# Shaping an antibody Fv against Gloeobacter ferredoxin

The target was ferredoxin from Gloeobacter: MDGSQPAGSVQDQMWRCIDLCLSAHHMCLATAMHRIELGGEAADLAQVRLLLDCAELCQTHANLMSRQSEFHVRVSPLCAEACNRAATACEMLKDDPQAQACAKACRLASESCEKMTYAGSALGATA

The starting Fv, numbered sequentially along each chain, was: VH: EVQLQQSGAELVKPGASVKLSCTASGFTDDYDYMHWVKQRPEQGLEWIGRIIPGVSFSKYDPKFQGKATITADTSSNTAYLQLSSLTSEDTAVYYCARDSPLSYWGQGTTLTVSS VL: DIVLTQSQKFMSTSVGDRVSVTCKASQNVGNDLAWYQQKPGQSPKALIYSASSRYSGVPDRFTGSGSGTDFTLTISNVQSEDLAEYFCQQEGGEDLTFGGGTKLEIK

A model of the two together, with the target as the first chain:
Amino acid sequence: MDGSQPAGSVQDQMWRCIDLCLSAHHMCLATAMHRIELGGEAADLAQVRLLLDCAELCQTHANLMSRQSEFHVRVSPLCAEACNRAATACEMLKDDPQAQACAKACRLASESCEKMTYAGSALGATA
Amino acid sequence: EVQLQQSGAELVKPGASVKLSCTASGFTDDYDYMHWVKQRPEQGLEWIGRIIPGVSFSKYDPKFQGKATITADTSSNTAYLQLSSLTSEDTAVYYCARDSPLSYWGQGTTLTVSS
Amino acid sequence: DIVLTQSQKFMSTSVGDRVSVTCKASQNVGNDLAWYQQKPGQSPKALIYSASSRYSGVPDRFTGSGSGTDFTLTISNVQSEDLAEYFCQQEGGEDLTFGGGTKLEIK
């Protein structure tokens, strides 16, 4: 639970978060289209919108981290929230391998975004 | 605590493909990188690429695009490096390494490409 | 790609000496530089991360310094077991790159 001294450098942690957010971004886009193709309850507008919103936030967060923008700290918790809600939406399709893979990508991205919020606060206090 | 065990030495002919493996023990985190590094005596260490096994998200040095394919199987804690269209330039020792920076290294796999 | 240059390919020294291995980056990498030791016939071993932080178990005689583009690994009171090749490695860019290596020989 306490990540005050994570393994490896903060820069490595940031690159991992970037990669996880990019993975979640791609998975959310693909899964949004997948849900539309399935139709019915899977294609619910609110669920598809959530995936598209999550994809956009993940790309934005990755971009901010890539250029070391001070704003990544403020976006990180929002991105984590969107990823958690997208993961929940994907987990509802219990027997769907695409949706389950998307859910995993979103859960891992959310964990990483939460760590970046903590790491950003520590850096901000010392920088 | 963390150990990386690599597959054994390979002797292969030019033009063939080979798949090298690296099995981690003591690791449980799917979001940590696994890296592959090539070493030839006169060329030093060359980073090939990395993968996040949990999401199969990989990136490669441009020099290895089309040559190397990195995959992972999280159920067996194993990462793979596949090298295609082998030439004598691919003769090297290949290492897997993980964590940040590269804190844990496998023992290396010697690949010899010979006609 | 960020190019790391270790201008000294070979260095020779004696037990008890102090030696410095240099690494120059083609662009500013801040403190995102690591050092590795590779003894003959062995895998690389991590020594230093974030330019100056020692990994657990690394003797005090290994000291990393520098920032930006110019970095140094200093080995004080050199021991016979320090016979190895030393590599710098950067994390400042998206891809990892290594320096060409510096082989330290000990009489």

All structures and binding effects described here were predicted by computation, not measured in a laboratory.

## The heavy-chain CDR-H1 and CDR-H2 loops

The first step put lysine in place of heavy-chain Arg50, leucine in place of Phe57 and glycine in place of Lys59, and appeared in the prediction to impair binding severely. In the starting design, the initial reference, Arg50 and Lys59 formed salt bridges with the target's Asp19, while Phe57 lay against its Asp19, Leu22 and Ser23. The variant could not be placed reliably. Removing a positive charge and an aromatic ring may both have mattered, but the mutations were not tested separately.

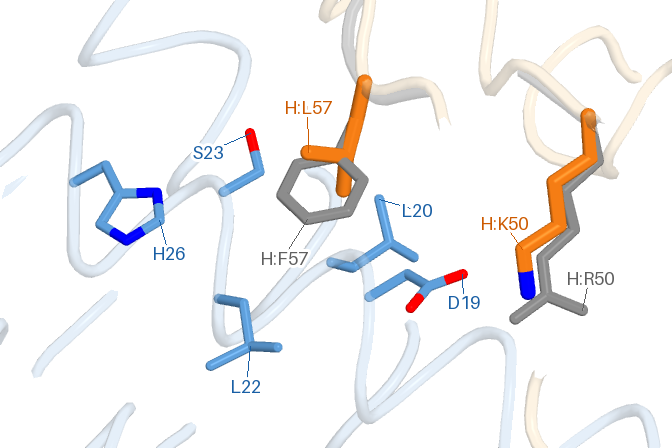
Leucine in place of heavy-chain Phe57 and lysine in place of Arg50, overlaid on the reference pose near the target's Asp19, Leu22 and Ser23, with old side chains gray, new ones orange and target residues blue. Here and below, any dashes link polar atoms that lie close in one sampled model; the text goes by what most predictions agree on, which may be fewer bonds.

For glutamate in place of heavy-chain Tyr33, the predicted change in binding was a large decrease. The tyrosine had rested against the target's Arg16 and Asp19, hydrogen-bonding to Asp19 and to the backbone of Trp15 and Arg16. No dependable binding position emerged for glutamate, which lacked the ring and would have brought negative charge near Asp19.

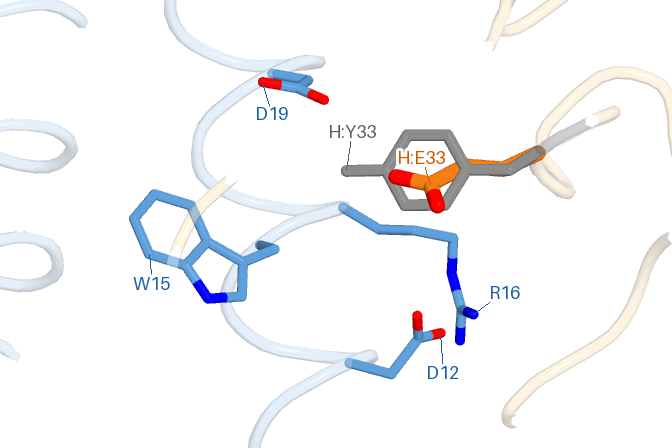
Glutamate in place of heavy-chain Tyr33, overlaid on the reference pose beside the target's Trp15, Arg16 and Asp19.

Lysine in place of heavy-chain Tyr33 was judged, by prediction, probably a far worse binder. Its charge might have complemented the target's Asp19, yet the complex was again uncertain. Since neither charge served, the site probably depended on tyrosine's combination of a flat ring and a hydrogen-bonding hydroxyl.

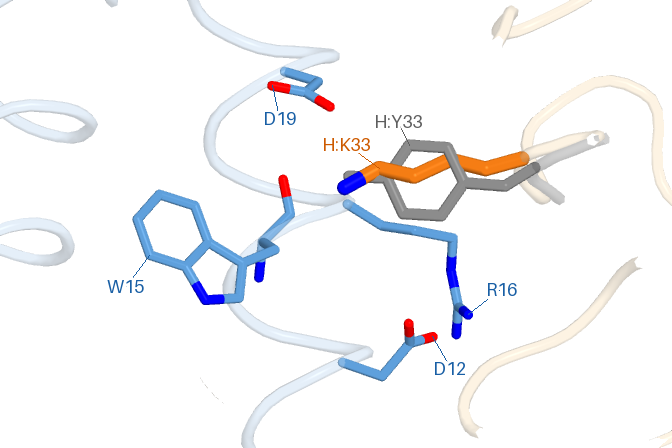
Lysine in place of heavy-chain Tyr33, overlaid on the reference pose beside the target's Trp15, Arg16 and Asp19.

Modelled binding with asparagine in place of heavy-chain Asp32 worsened sharply. The aspartate had formed a salt bridge with the target's Arg16, and the variant found no well-defined position. Asparagine is nearly the same size but neutral, which suggested that the charge itself was needed.

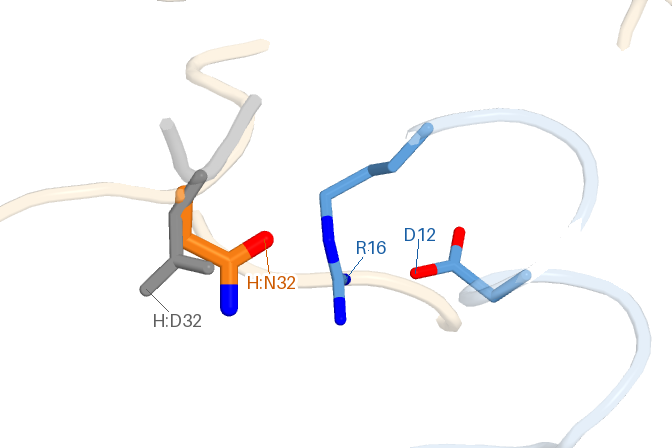
Asparagine in place of heavy-chain Asp32, overlaid on the reference pose near the target's Asp12 and Arg16.

Following a mutation to lysine in place of heavy-chain Gly54, the Fv was predicted to bind much more weakly. Glycine had only grazed the target's Lys104 and Leu108. The variant gave no trustworthy structure of the complex, but a long, positive side chain could have been crowded there or repelled by Lys104.

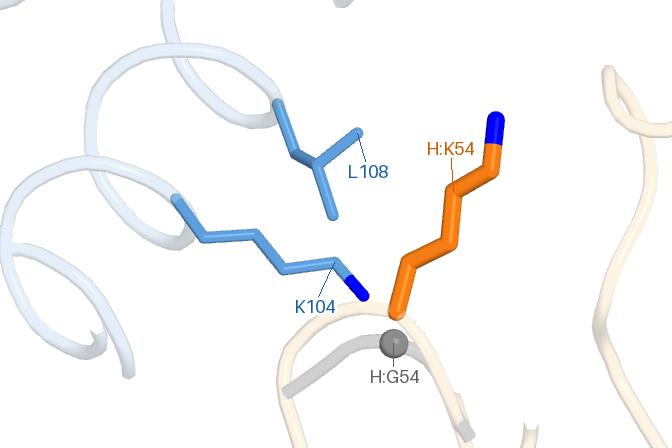
Lysine in place of heavy-chain Gly54, overlaid on the reference pose near the target's Lys104 and Leu108.

## Light-chain contacts and the edges of the site

Swapping in leucine in place of light-chain Asp32 left a much weaker predicted binder. The CDR-L1 aspartate had leaned against the target's Gln11, and the leucine variant could not be positioned with confidence. That modest contact hardly explained so large a loss, although the site may have preferred a polar side chain.

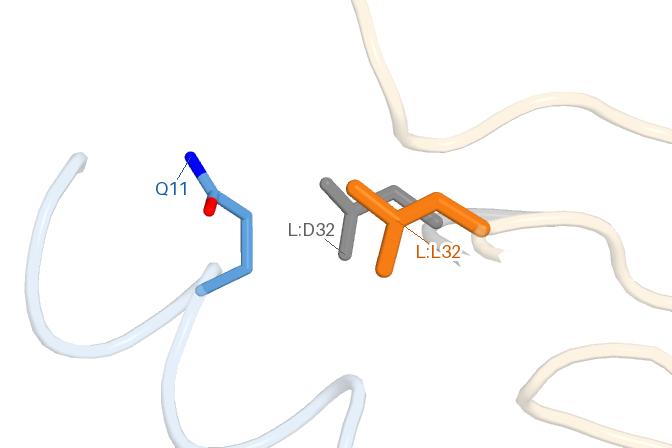
Leucine in place of light-chain Asp32, beside the target's Gln11.

Histidine in place of light-chain Gly92 appeared to improve modelled binding. Glycine in this CDR-L3 position had merely brushed the target's Gln11 and Trp15, whereas histidine hydrogen-bonded to both through its own backbone. Replacing a flexible glycine may have settled the loop against the helix, even though light-chain Glu94 now lay near the like-charged target Asp19. This variant became the reference.

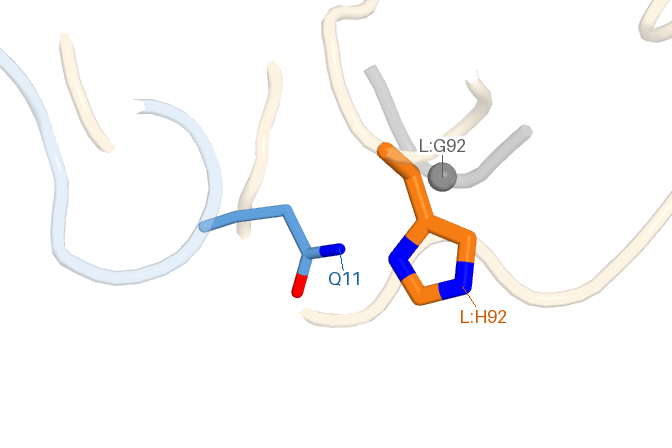
Histidine in place of light-chain Gly92, beside the target's Gln11.

The next step combined serine in place of heavy-chain Ile52, asparagine in place of heavy-chain Asp99 and valine in place of light-chain Tyr49. The computed change in binding was a large decrease, with no reliable placement of the Fv. Only Ile52 had made a steady contact, against the target's Leu20. Losing that hydrophobic pairing was a plausible cause, though not an isolated one.

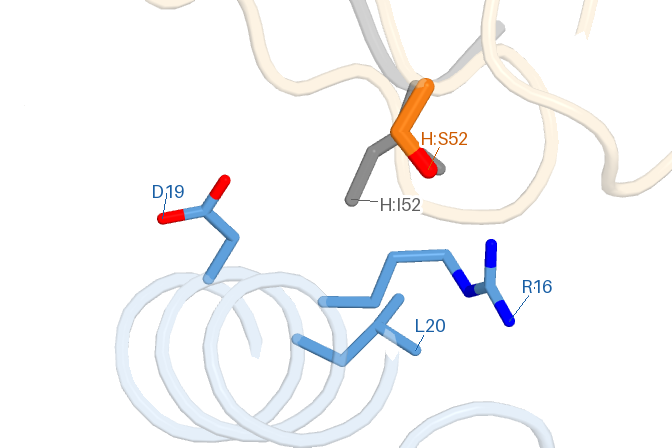
Serine in place of heavy-chain Ile52, overlaid on the reference pose near the target's Arg16, Asp19 and Leu20.

Aspartate in place of heavy-chain Tyr31 was predicted to be probably a better binder. Tyrosine had touched the target's Leu20 and Glu111 and hydrogen-bonded to its Lys115. Aspartate formed a salt bridge with Lys115, and its backbone hydrogen-bonded to the target's Arg16. These gains apparently outweighed the nearby negative charge of Glu111 and a lost hydrogen bond between heavy-chain Ser100 and target Asp12. The mutation was carried forward.

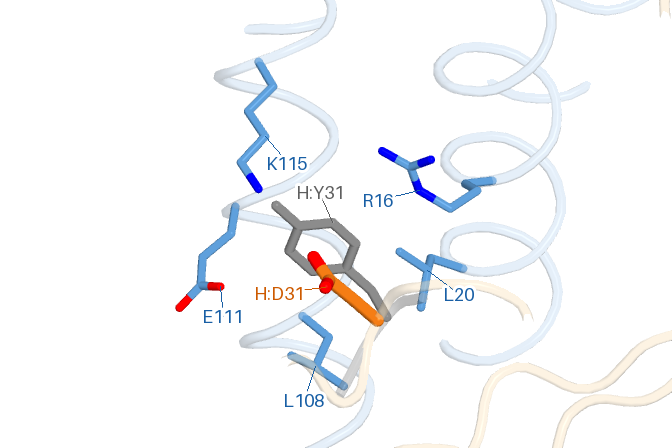
Aspartate in place of heavy-chain Tyr31, among the target's Arg16, Leu20, Glu111 and Lys115.

Predicted binding with serine in place of light-chain Gly93 held about level. Light-chain positions 92 and 93 lost their backbone hydrogen bonds to the target's Trp15, but light-chain Glu91 gained one and also met the target's Gln11. The loop seemed to have traded contacts, and the reference was unchanged.

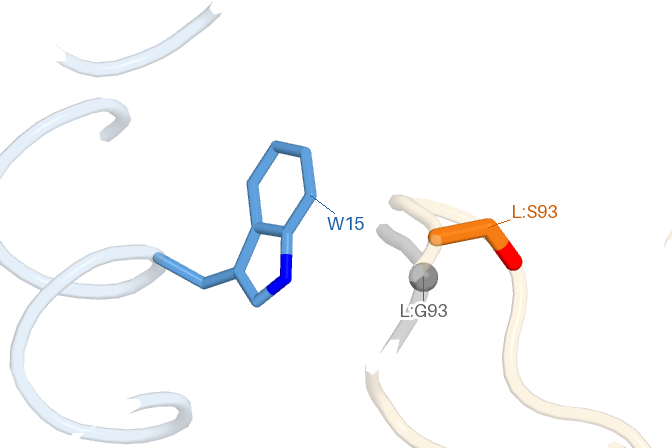
Serine in place of light-chain Gly93, beside the target's Trp15.

Following mutations to glutamine in place of heavy-chain Asp30, alanine in place of heavy-chain Ser103 and phenylalanine in place of light-chain Tyr55, the Fv was expected to bind about as strongly as before. At position 30, a salt bridge with the target's Lys104 became a hydrogen bond. Position 103 stayed out of steady contact, and position 55 lost a faint touch on the target's Pro6. The Lys104 salt bridge thus seemed dispensable in this combination, but none of the mutations was kept.

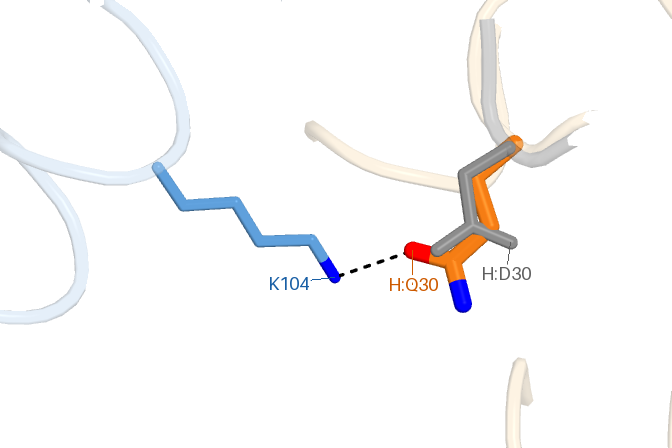
Glutamine in place of heavy-chain Asp30, beside the target's Lys104.

## CDR-H3 and its neighbouring loops

Swapping in glutamate in place of heavy-chain Asp99, aspartate in place of heavy-chain Ser103 and asparagine in place of light-chain Glu94 left a weaker predicted binder. Asparagine still lay against the target's Trp15 and removed the like-charge pairing with its Asp19. Neither heavy-chain position engaged the target steadily before or after, so the contacts did not explain the decline.

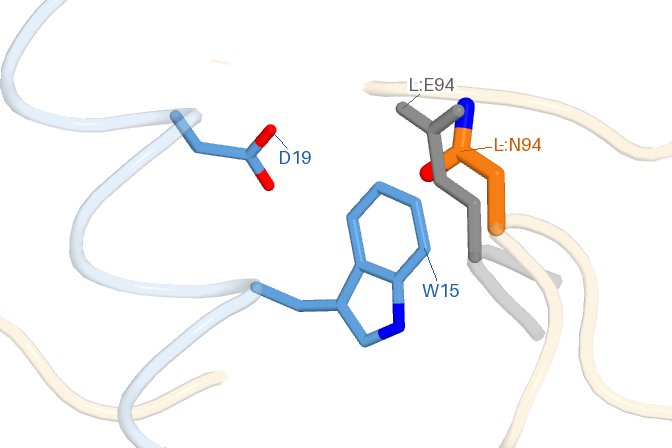
Asparagine in place of light-chain Glu94, near the target's Trp15 and Asp19.

Alanine in place of heavy-chain Gly54, tyrosine in place of heavy-chain Asp99 and serine in place of light-chain Glu91 together appeared to improve predicted binding. Alanine, like glycine, only skimmed the target's Lys104 and Leu108. Tyrosine reached the target's amino-terminal loop, which aspartate had not, resting on Gln5 and hydrogen-bonding to the backbone of Gly3. At light-chain position 91, glutamate had hydrogen-bonded to the target's Ser9 but sat near its negative Asp12. Serine instead hydrogen-bonded to Asp12 and, through its backbone, to the target's Trp15.

Heavy-chain Tyr104 and light-chain Asp32 and Ser50 also gained hydrogen bonds to the amino-terminal loop, while losses included the salt bridge from heavy-chain Asp30 to target Lys104. Relieved repulsion and a wider grip may both have helped, but no single mutation could be credited. All three entered the reference.

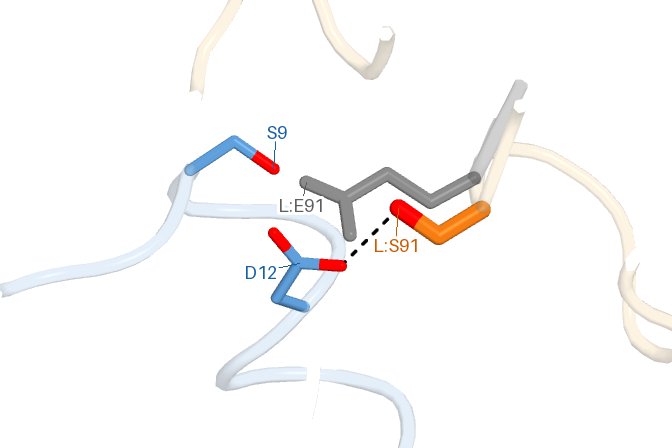
Serine in place of light-chain Glu91, near the target's Ser9 and Asp12.

For glutamate in place of heavy-chain Pro101, the predicted change in binding was a decrease. Proline had lightly touched the target's Gly8 and Asp12. Glutamate pressed against Gly8 and hydrogen-bonded to its backbone, but brought negative charge near Asp12, and heavy-chain Tyr104 lost its hydrogen bond to the backbone of target Ser4. Repulsion, or the loss of proline's rigidity, may have cost more than the new contacts supplied.

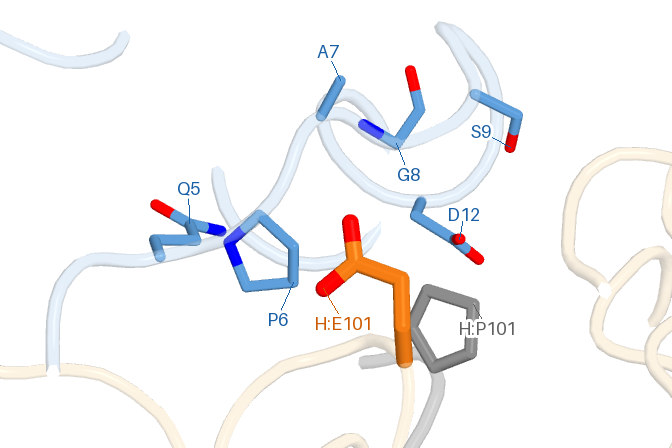
Glutamate in place of heavy-chain Pro101, near the target's Gly8, Ser9 and Asp12.

A variant with tryptophan in place of heavy-chain Ala54, asparagine in place of Lys59 and serine in place of Tyr99 was computed to be probably a far worse binder. Its position on the target was uncertain. It gave up the charge that Lys59 had offered target Asp19 and the ring that had met target Gln5, while adding bulk near target Lys104 and Leu108. Any of these could have contributed, and the result was consistent with limited room at position 54.

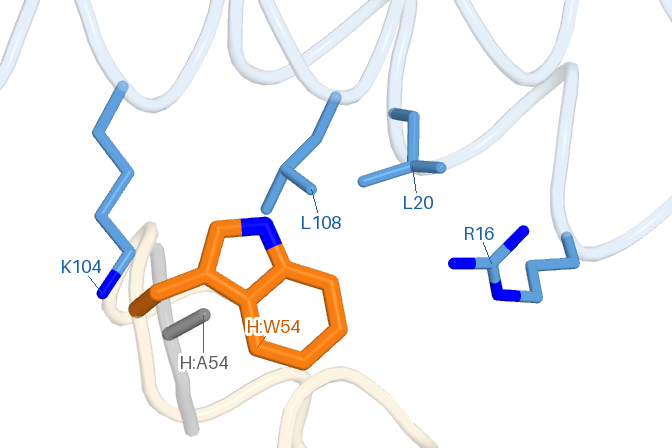
Tryptophan in place of heavy-chain Ala54, overlaid on the reference pose near the target's Leu20, Lys104 and Leu108.

Modelled binding with aspartate in place of both heavy-chain Tyr99 and Ser103, plus asparagine in place of light-chain Asp32, worsened. Asparagine preserved the contacts with the target's Ser9 and Gln11. However, position 99 let go of target Gly3 and Gln5, position 103 lost the hydrogen bond it had acquired to Gln5, and bonds to the backbone of target Ser4 and Ser9 disappeared. A looser hold on the amino-terminal loop was the likely explanation.

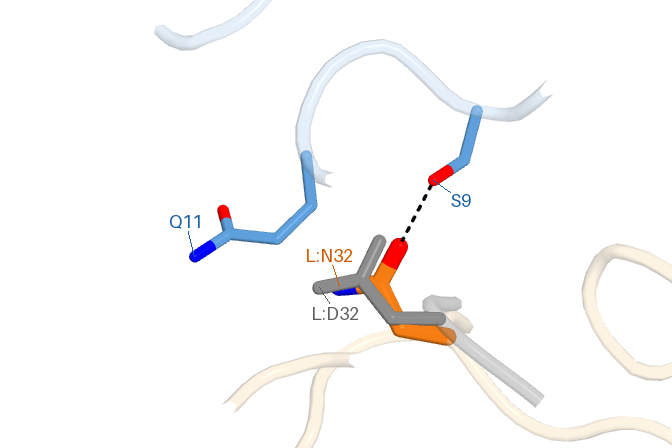
Asparagine in place of light-chain Asp32, beside the target's Ser9 and Gln11.

Following mutations to proline in place of heavy-chain Asp32, alanine in place of heavy-chain Val55 and methionine in place of light-chain Glu94, the Fv was predicted to bind far more weakly. The original residues had met the target's Arg16, its Ser23 and Ala105, and its Trp15, respectively, and no convincing complex remained. Losing the Arg16 salt bridge may have sufficed, given the earlier result with asparagine at heavy-chain position 32, but the other mutations could have added to the effect.

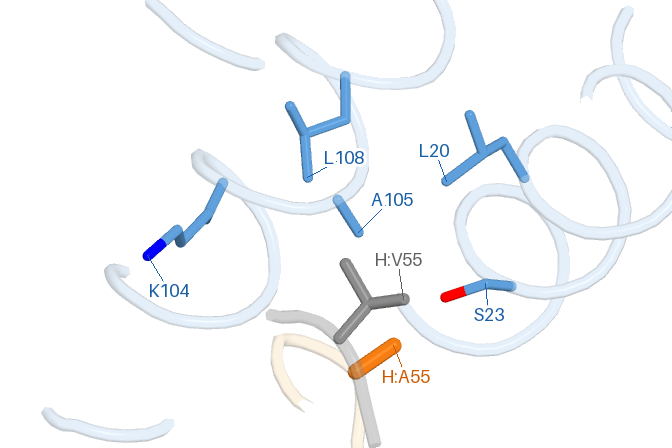
Alanine in place of heavy-chain Val55, overlaid on the reference pose near the target's Leu20, Ser23 and Ala105.

## The interface as a whole

The best design carried heavy-chain Asp31, Ala54 and Tyr99 with light-chain Ser91 and His92. It had a confidently modelled interface and was predicted to bind far better than the starting Fv.

Its sequence was: VH: EVQLQQSGAELVKPGASVKLSCTASGFTDDDDYMHWVKQRPEQGLEWIGRIIPAVSFSKYDPKFQGKATITADTSSNTAYLQLSSLTSEDTAVYYCARYSPLSYWGQGTTLTVSS VL: DIVLTQSQKFMSTSVGDRVSVTCKASQNVGNDLAWYQQKPGQSPKALIYSASSRYSGVPDRFTGSGSGTDFTLTISNVQSEDLAEYFCQQSHGEDLTFGGGTKLEIK

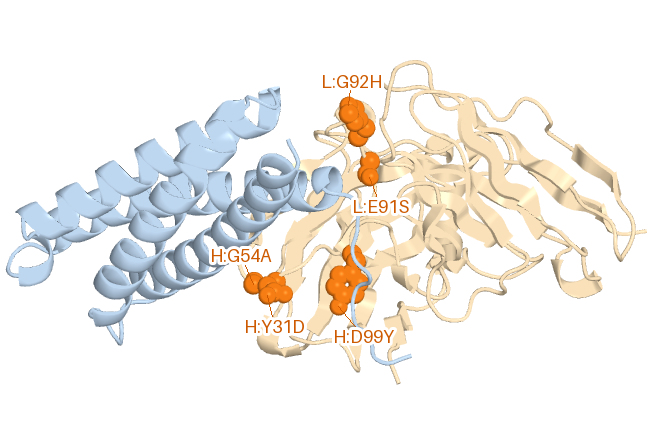
The final complex, with the target pale blue, the binder pale orange and side chains that differ from the start shown as orange spheres.

The predictions favored a core built around the target's Arg16 and Asp19. On the heavy chain, this meant tyrosine at 33, negative charge at 32, and aspartate at 31, which also formed a salt bridge with Arg16 in the final design. Heavy-chain Arg50 and Lys59 supplied positive charge to Asp19, while Ile52, Val55 and Phe57 provided a hydrophobic surface for the target's Leu20, Leu22, Ser23 and Ala105. These five residues were changed only in combinations, so their individual importance remained uncertain.

Beyond the core, the predictions favored light-chain His92, with CDR-L3 backbone hydrogen bonds to the target's Trp15, and a polar residue at light-chain 32. As a group, they favored a small residue at heavy-chain 54, a neutral hydrogen-bond donor at light-chain 91 and tyrosine at heavy-chain 99 reaching the target's amino-terminal loop. They disfavored bulk at heavy-chain 54, either charge at heavy-chain 33, removal of the charge at heavy-chain 32, and acidic side chains close to the target's Asp12.